# Nanobody mutations against a LytTr DNA-binding domain

A phenylalanine ends the chain of the target, placing an aromatic ring at its very C-terminus. The target was a LytTr DNA-binding domain-containing protein from Bacillaceae, possibly a single domain of it, and the binder was a 115-residue nanobody. No binding data were measured for this work; every structure and effect was predicted.

Target sequence: MPVPYEEVMFLEAHNRKTWVQSERGTGTHKFTLSEVEFHLPEEMFLRCHRSYIINVNYIVEIQPDSHSTFLLVMKDGTKIPVSQTYASQFRRILSF

Starting nanobody: EVQLVESGGGLVQTGDSLRLSCAASGSSYNFPGAAWFRQAPGKQRELVARVVSEHLTYYADFAKVRFTISRDTAKQTVYLQMSSLRPEDTAVYYCAVLKKLQNYWGQGTQVTVSS

This is the structural model for those sequences.
Amino acid sequence: MPVPYEEVMFLEAHNRKTWVQSERGTGTHKFTLSEVEFHLPEEMFLRCHRSYIINVNYIVEIQPDSHSTFLLVMKDGTKIPVSQTYASQFRRILSF
Amino acid sequence: EVQLVESGGGLVQTGDSLRLSCAASGSSYNFPGAAWFRQAPGKQRELVARVVSEHLTYYADFAKVRFTISRDTAKQTVYLQMSSLRPEDTAVYYCAVLKKLQNYWGQGTQVTVSS
């Protein structure tokens, strides 16, 4: 991945590929989200869903969902779900 | 390791303003979650304000009108501007940053607001 970590907004598992969304555009990664997670800086990236890892610095809004879950609005306008499994940890760590 | 040093606390009167500063060192990243917490005697530590990202800031209900959190990332410094202070704001104020999903705390600075 030639894109600096600071420019990566989020990663998505979709269509059996790991997609990397960054300031420079969309790329793919050869490893699964679970594998990539081991290599990402822990202070910068958080797993929020089985299909998503997000960069906290690119969150521009946190919206309630229809349940005890919520959506993260990213700088590019993408809305990323925080699943119930991760929601309480996210709320506690980010103090919202 | 990151080290945080708070300053700017002191004894003030009801209605006064005060600006707290928190200097961070030893970290190569600006982390989301730069925050101020406070702890009054006999109470649990509570959030005052947090900069979640450069685009998103959260304030506790008691702080959202009277307090402003800000940061100068070039200086790795976080500020808390407090205005219209009341005796119930008396507490030790701690700054914190998130790194590796942990809060890193400073030693705290005392703010005492007299009648």

Residues were numbered sequentially along each chain, not by an antibody scheme. Each mutant was made from, and compared with, the best design so far, called the reference. All mutations were in the binder.

## 1. R50W

R50W replaced a charged CDR2 residue with a large aromatic one. The starting design had no reliable docking position, so R50 had no assignable contacts. The prediction flagged the mutant as probably looser than the reference. Its placement was also uncertain, leaving no structural explanation, and R50 was kept.

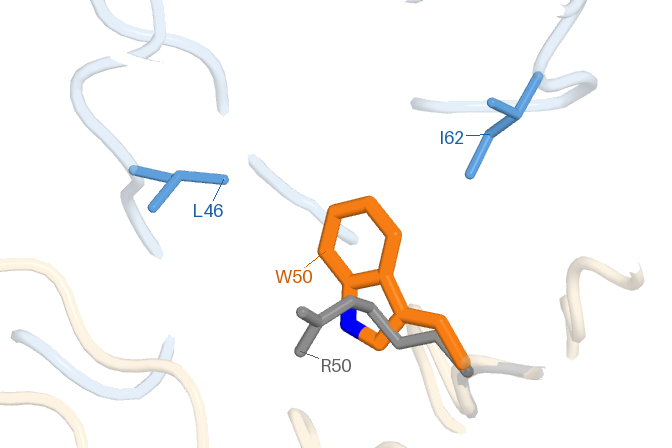
R50W near target L46 and I62, with the old binder laid onto the new pose, the old side chain gray, the new one orange and target residues blue. The close-ups each come from a single predicted structure, whose polar contacts are dashed; the discussion ignores those that don't recur across predictions.

## 2. L101I

L101I moved the branch point of a CDR3 side chain whose partners were still undefined. The mutant gave a predicted loss of affinity. It also failed to dock convincingly, so contacts could not account for the loss, and L101 stayed.

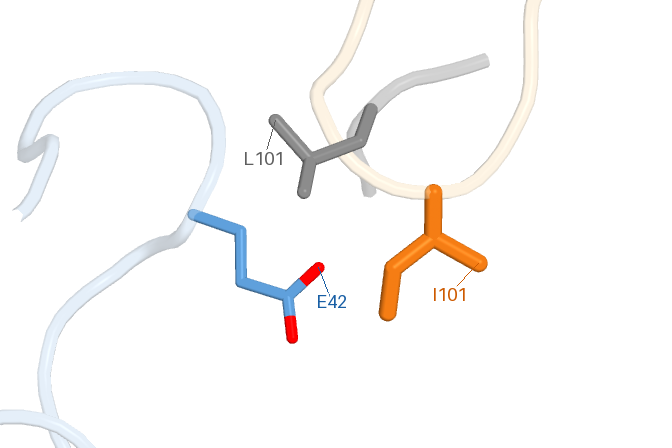
L101I near target E42, with the old binder laid onto the new pose.

## 3. K100L

K100L removed a positive charge from CDR3, again at a residue without known partners. Binding was predicted to weaken relative to the reference. No dependable complex emerged to show why, and the lysine was retained.

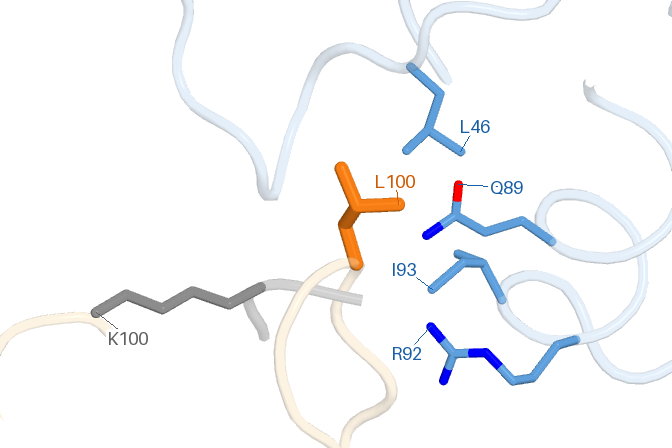
K100L near target L46, Q89, R92 and I93, with the old binder laid onto the new pose.

## 4. H55W

H55W enlarged a CDR2 ring that had no established contacts. The mutant's modelled grip on the target was tighter than before, and it became the reference. The binder now docked credibly, with W55 against target Y58, V60 and K75. The broad indole probably supplied an anchor by covering aromatic and aliphatic surface, which can include the stem of a lysine.

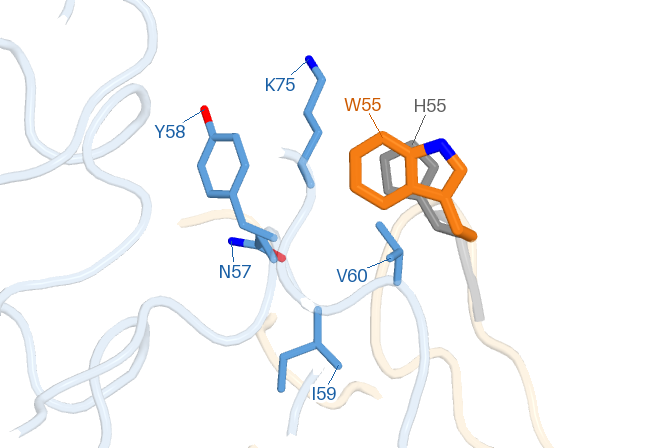
H55W with target N57, Y58, I59, V60 and K75.

## 5. V52A

V52A shortened a CDR2 side chain that rested on target I59. The predicted interaction was greatly weakened, and the mutation was dropped. The binder no longer had a well-defined position, suggesting that alanine left too little hydrophobic bulk to seat the loop.

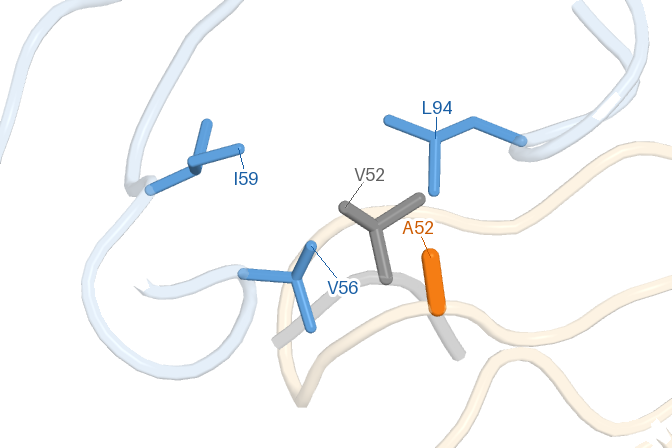
V52A with target V56, I59 and L94.

## 6. L56W

L56W put a second tryptophan in CDR2, replacing a leucine that lay against target I62. It amounted to a large downgrade in predicted binding and was discarded. Docking became unreliable, perhaps because the rigid indole could not fit where leucine met the target strand.

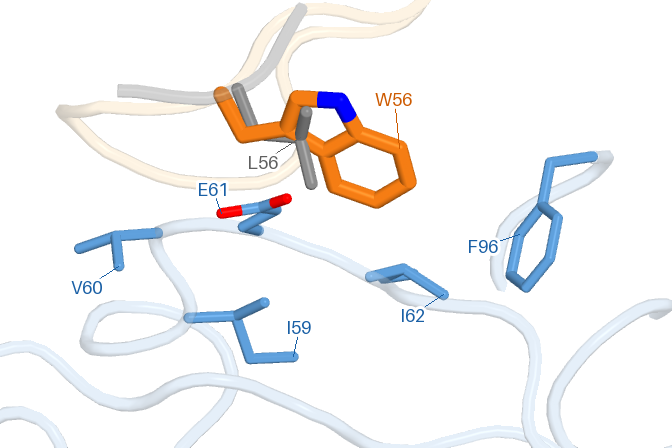
L56W with target I59, V60, E61, I62 and F96.

## 7. K99R

K99R kept the positive charge of a CDR3 residue that contacted target E42. The prediction marked it as probably indistinguishable from the reference, so K99 remained. R99 and binder Y29 both met target E43, while binder K100 formed a backbone-to-backbone hydrogen bond with target E42. Either basic side chain seemed to suit this acidic loop.

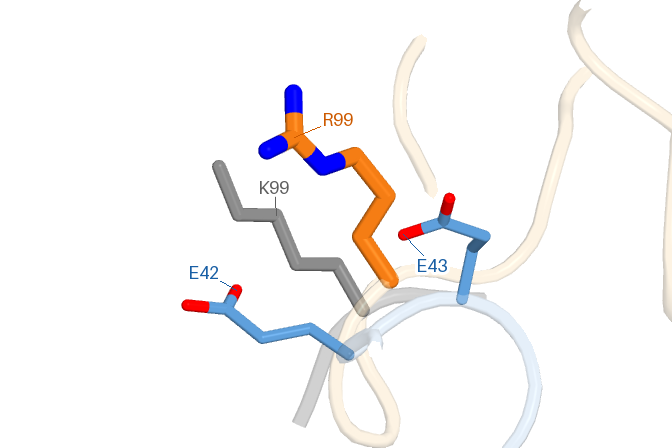
K99R with target E42 and E43.

## 8. V52L

V52L lengthened the valine that sat on target I59. Predicted affinity was about level with the reference, which was retained. L52 reached target V56 and L94, and binder L56 picked up target I59 and V60, but binder R50 lost a hydrogen bond to target S95. Together with V52A, this suggested that the position needed at least valine's bulk but gained little from more.

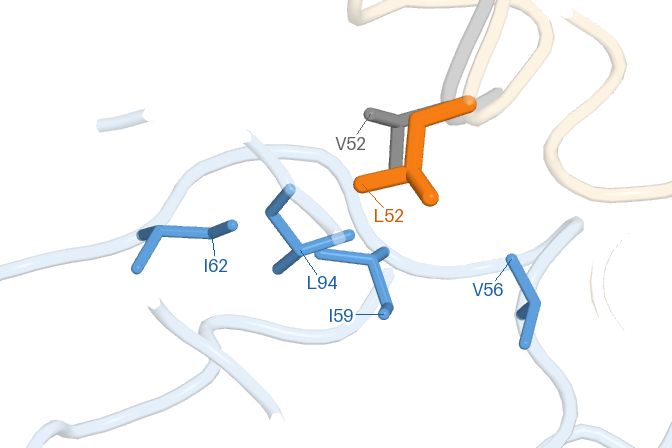
V52L with target V56, I59, I62 and L94.

## 9. G33E/L56V

G33E added an acidic side chain in CDR1, where glycine grazed target V56, and L56V shortened the CDR2 leucine on target I62. The computed result was much weaker binding, and neither mutation was kept. No trustworthy pose remained. A charge beside nonpolar surface or a shorter reach toward target I62 could have been responsible, but the two were not separated.

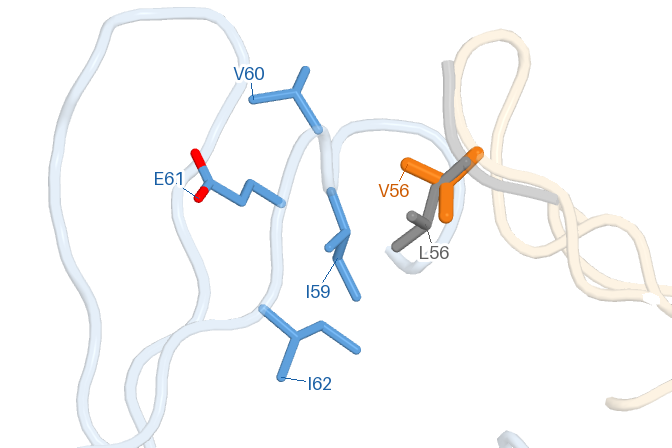
L56V near target I59, V60, E61 and I62, with the mutant laid onto the earlier design's pose.

## 10. G33A

G33A added only a methyl group to the glycine that skimmed target V56. The predicted grip was far tighter than before, and this mutant became the reference.

The binder shifted, bringing A33 against target F96. Binder N30 gained contact with target E43 and M44, and binder P32 with target I93. In exchange, binder L47 left target S95, and binder R50 gave up packing against target L94 and a hydrogen bond to the target I93 backbone. The methyl probably filled a small space beside the aromatic ring, and replacing glycine may also have steadied CDR1.

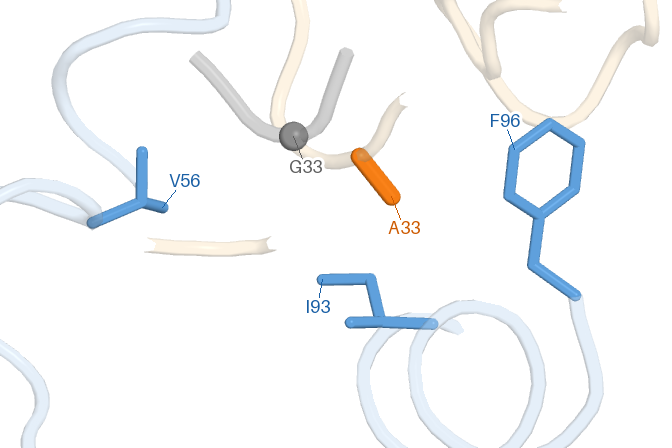
G33A with target V56, I93 and F96.

## 11. A34V

A34V enlarged the next CDR1 residue, which only brushed target F96. The modelled interaction was weakened by a wide margin, and A34 was kept. V34 made no lasting target contact, and the binder moved. Binder Y29, L47 and R50 gained contacts, but binder N30, P32 and A33 left target E43, I93 and F96, respectively. The branched side chain apparently undid much of the arrangement that came with G33A.

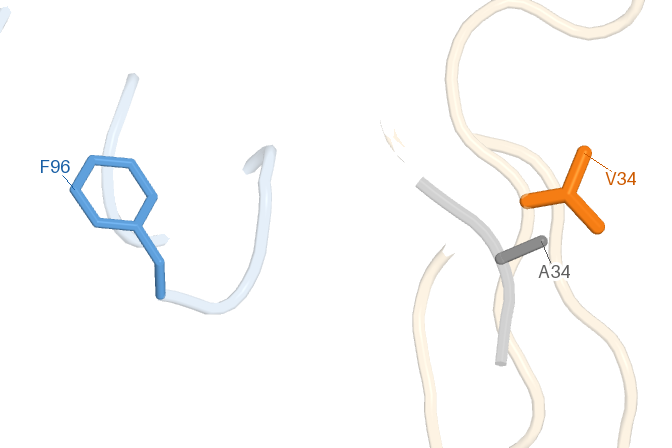
A34V with target F96.

## 12. K100L

K100L was tested again, now that the lysine formed a salt bridge with target E42 and hydrogen-bonded through its backbone to target E43. It was a major downgrade to computed binding and was rejected. The pose became uncertain. Leucine could still offer backbone hydrogen bonds, so the likelier cause was the loss of a long, positive side chain beside the glutamates.

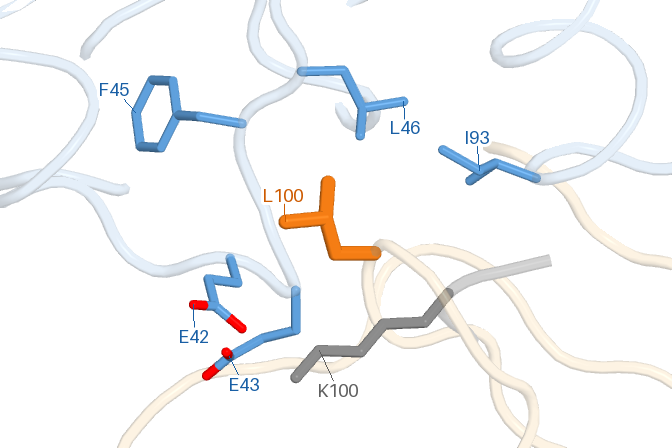
K100L with target E42, E43, F45, L46 and I93.

## 13. F31L

F31L removed a CDR1 aromatic ring from a residue in marginal contact with target E43. The mutant was flagged as probably far looser in predicted binding, and F31 stayed. It had no convincing docked position. So slight a contact did not explain the loss; the ring may instead have supported the loop's shape.

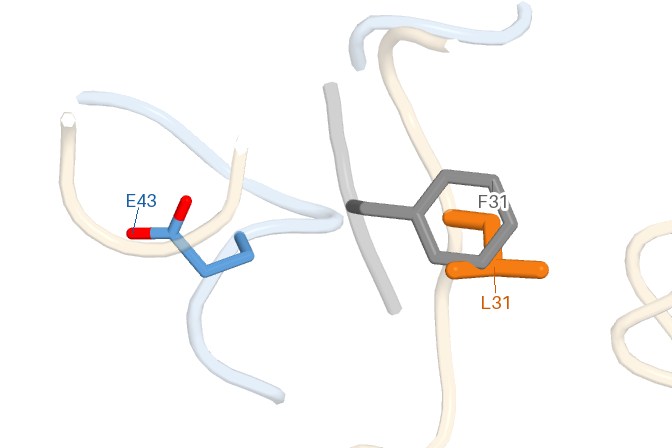
F31L near target E43, with the mutant laid onto the earlier design's pose.

## 14. R50K

R50K replaced the CDR2 arginine that lay against target F96 and hydrogen-bonded to the backbone of target L94 and F96. The mutant showed predicted affinity parity, and R50 was retained. K50 kept those contacts and also bonded to the target I93 backbone. Binder L56, A96 and K100 gained contacts with target V60, F96 and Q89, respectively, without net benefit. Either long, positive donor appeared able to serve the backbone oxygens at the target's C-terminus.

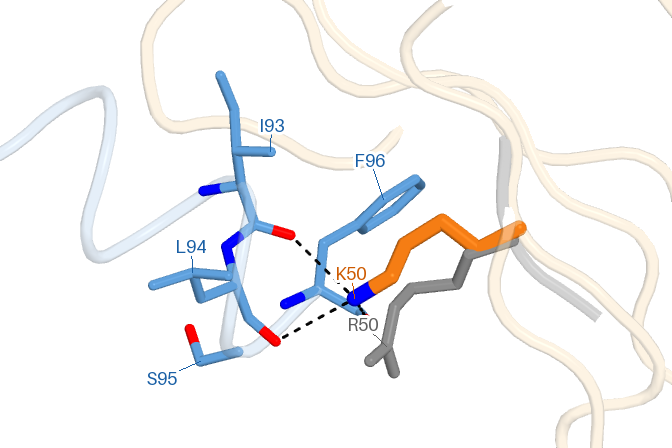
R50K with target I93, L94, S95 and F96.

## 15. N30Q

N30Q added a methylene to a CDR1 asparagine that hydrogen-bonded to the target E42 backbone and nestled against target E43 and M44. Binding was predicted to be much weaker than in the reference, and the mutation was dropped. Q30 lost that bond and only grazed the latter pair. Despite some new contacts elsewhere, binder P32 left target I93, binder L98 left target R92, and binder R50 lost its bond to target F96. The amide probably had to sit at asparagine's shorter reach.

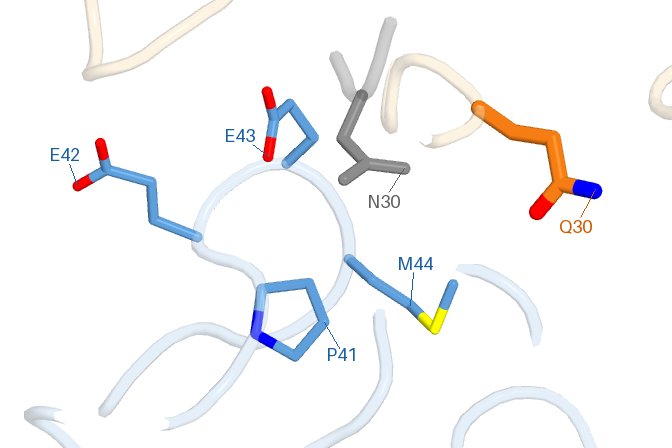
N30Q with target P41, E42, E43 and M44.

## 16. A33L

A33L enlarged the alanine seated on target F96. The expected grip was far looser than before, so A33 remained. L33 met target V56 and I93 instead. Binder E54 and R71 gained hydrogen bonds to target N57, but binder N30 lost target M44, and binder P32 lost target E43 and I93. Since alanine outperformed both glycine and leucine, the space seemed to suit about one methyl group.

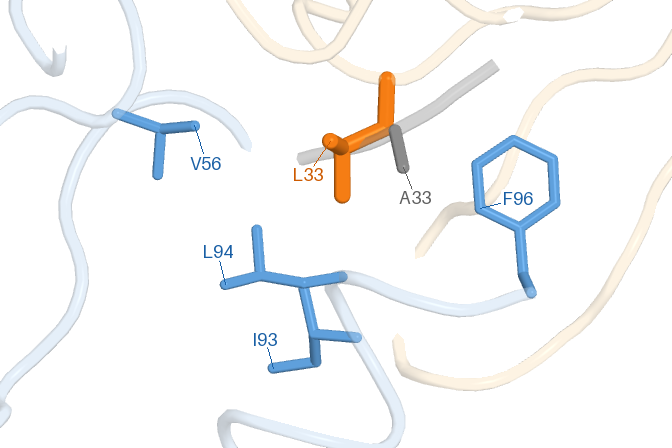
A33L with target V56, I93, L94 and F96.

## 17. P32L/L101Y

P32L replaced the CDR1 proline touching target E43, V56 and I93, while L101Y replaced the CDR3 leucine against target Q89 and R92. The predicted interaction was strengthened, and both mutations entered the reference.

L32 contacted target E43, L46 and I93, whereas Y101 only skimmed target E42 and R92. Binder K99 gained a salt bridge with target E43 and a backbone hydrogen bond to target R92, and binder L56 reached target V60. Binder K100 lost its salt bridge with target E42. Better hydrophobic filling by L32 was plausible, as was a helpful rearrangement of CDR3, but neither mutation was tested alone.

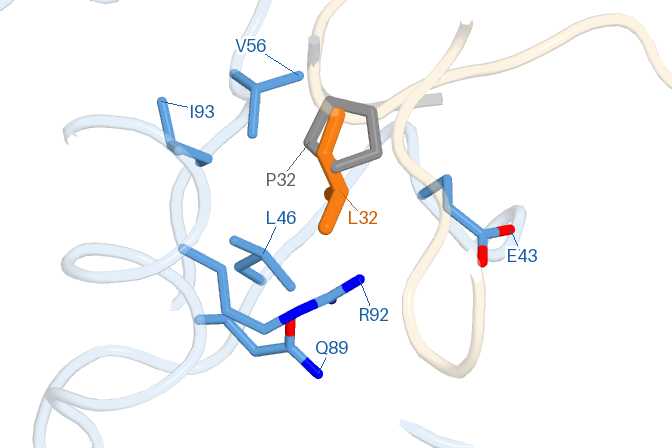
P32L with target E43, L46, V56, Q89, R92 and I93.

## 18. S53Y

S53Y introduced a large ring at a CDR2 serine that touched target N57 and hydrogen-bonded to the target I59 backbone. It represented a steep downgrade in predicted binding and was discarded. The mutant could not be placed reliably. Tyrosine probably crowded the site while carrying its hydroxyl too far out to preserve the bond.

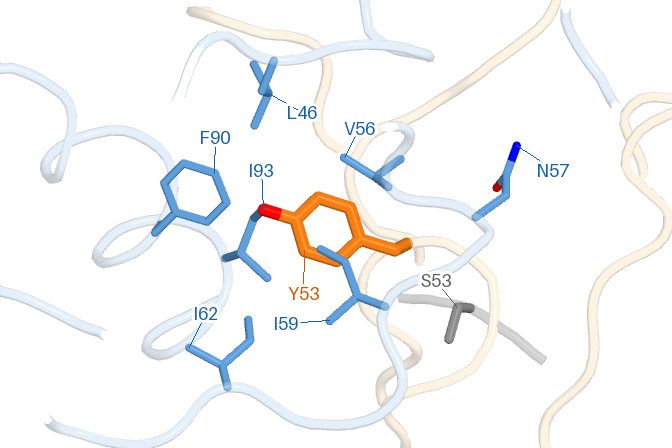
S53Y near target L46, V56, N57, I59, I62, F90 and I93, with the mutant laid onto the earlier design's pose.

## 19. S53R

S53R placed a long, charged side chain at the same serine beside target N57 and I59. The prediction flagged it as probably far looser than the reference, and S53 was kept. R53 stretched across target E43, M44, V56 and N57 without bonding to I59. Binder E54 and W55 gained hydrogen bonds with target N57, but W55 left target Y58, and binder N30 and L32 lost target M44 and I93, respectively. Both replacements suggested a need for a small donor close to the target backbone.

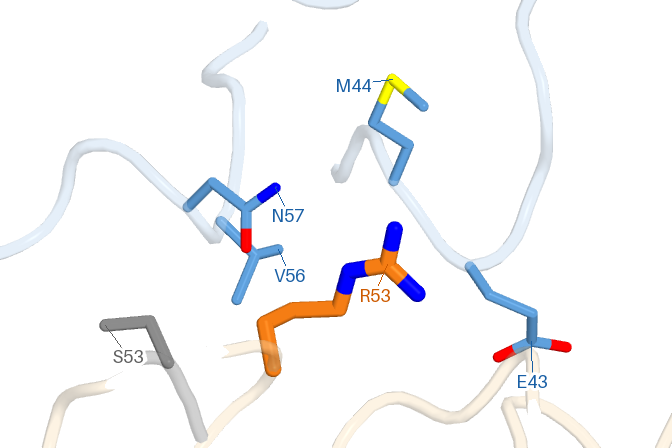
S53R with target E43, M44, V56 and N57, with the old binder laid onto the new pose.

## Final design

The best design carried P32L/G33A/H55W/L101Y. It had a confidently modelled interface and was predicted to bind far better than the starting nanobody.

Final sequence: EVQLVESGGGLVQTGDSLRLSCAASGSSYNFLAAAWFRQAPGKQRELVARVVSEWLTYYADFAKVRFTISRDTAKQTVYLQMSSLRPEDTAVYYCAVLKKYQNYWGQGTQVTVSS

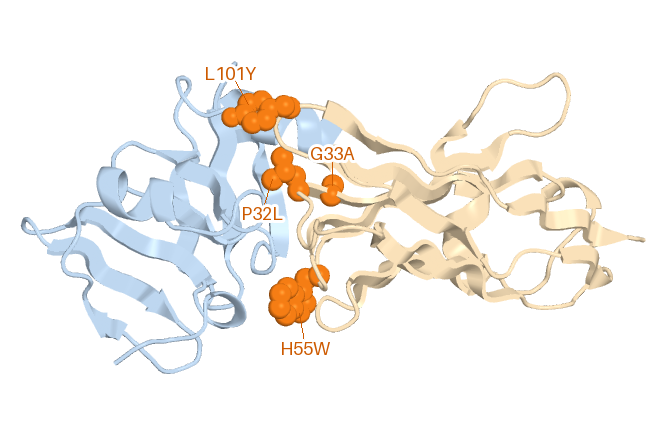
The final complex, with the target pale blue, the binder pale orange and side chains differing from the start shown as orange spheres.

## What the predictions favored

On the nonpolar parts of the site, the predictions favored closely sized side chains. These were binder W55 over target Y58, V60 and K75, and binder A33 against target F96, which binder A35 and L98 also contacted. Valine or leucine suited binder position 52, and leucine suited position 56 beside target I62. Binder L32 lay against target L46 and I93, though its benefit was seen only together with Y101.

Near the target backbone, the predictions favored short polar residues: binder S53 at target I59, and binder N30 at the target E42–M44 loop. Arginine or lysine at binder position 50 served the target's C-terminus. Basic residues at binder positions 99 and 100 suited target E42 and E43, while the CDR3 backbone and binder N103 hydrogen-bonded to target R92.

The predictions argued against added bulk at binder positions 30, 34, 53 and 56, and against going beyond alanine at 33. They also disfavored trimming binder V52 or replacing binder F31 or K100 with leucine. New contacts alone were a poor guide, since several mutants gained them while losing the close fit of CDR1.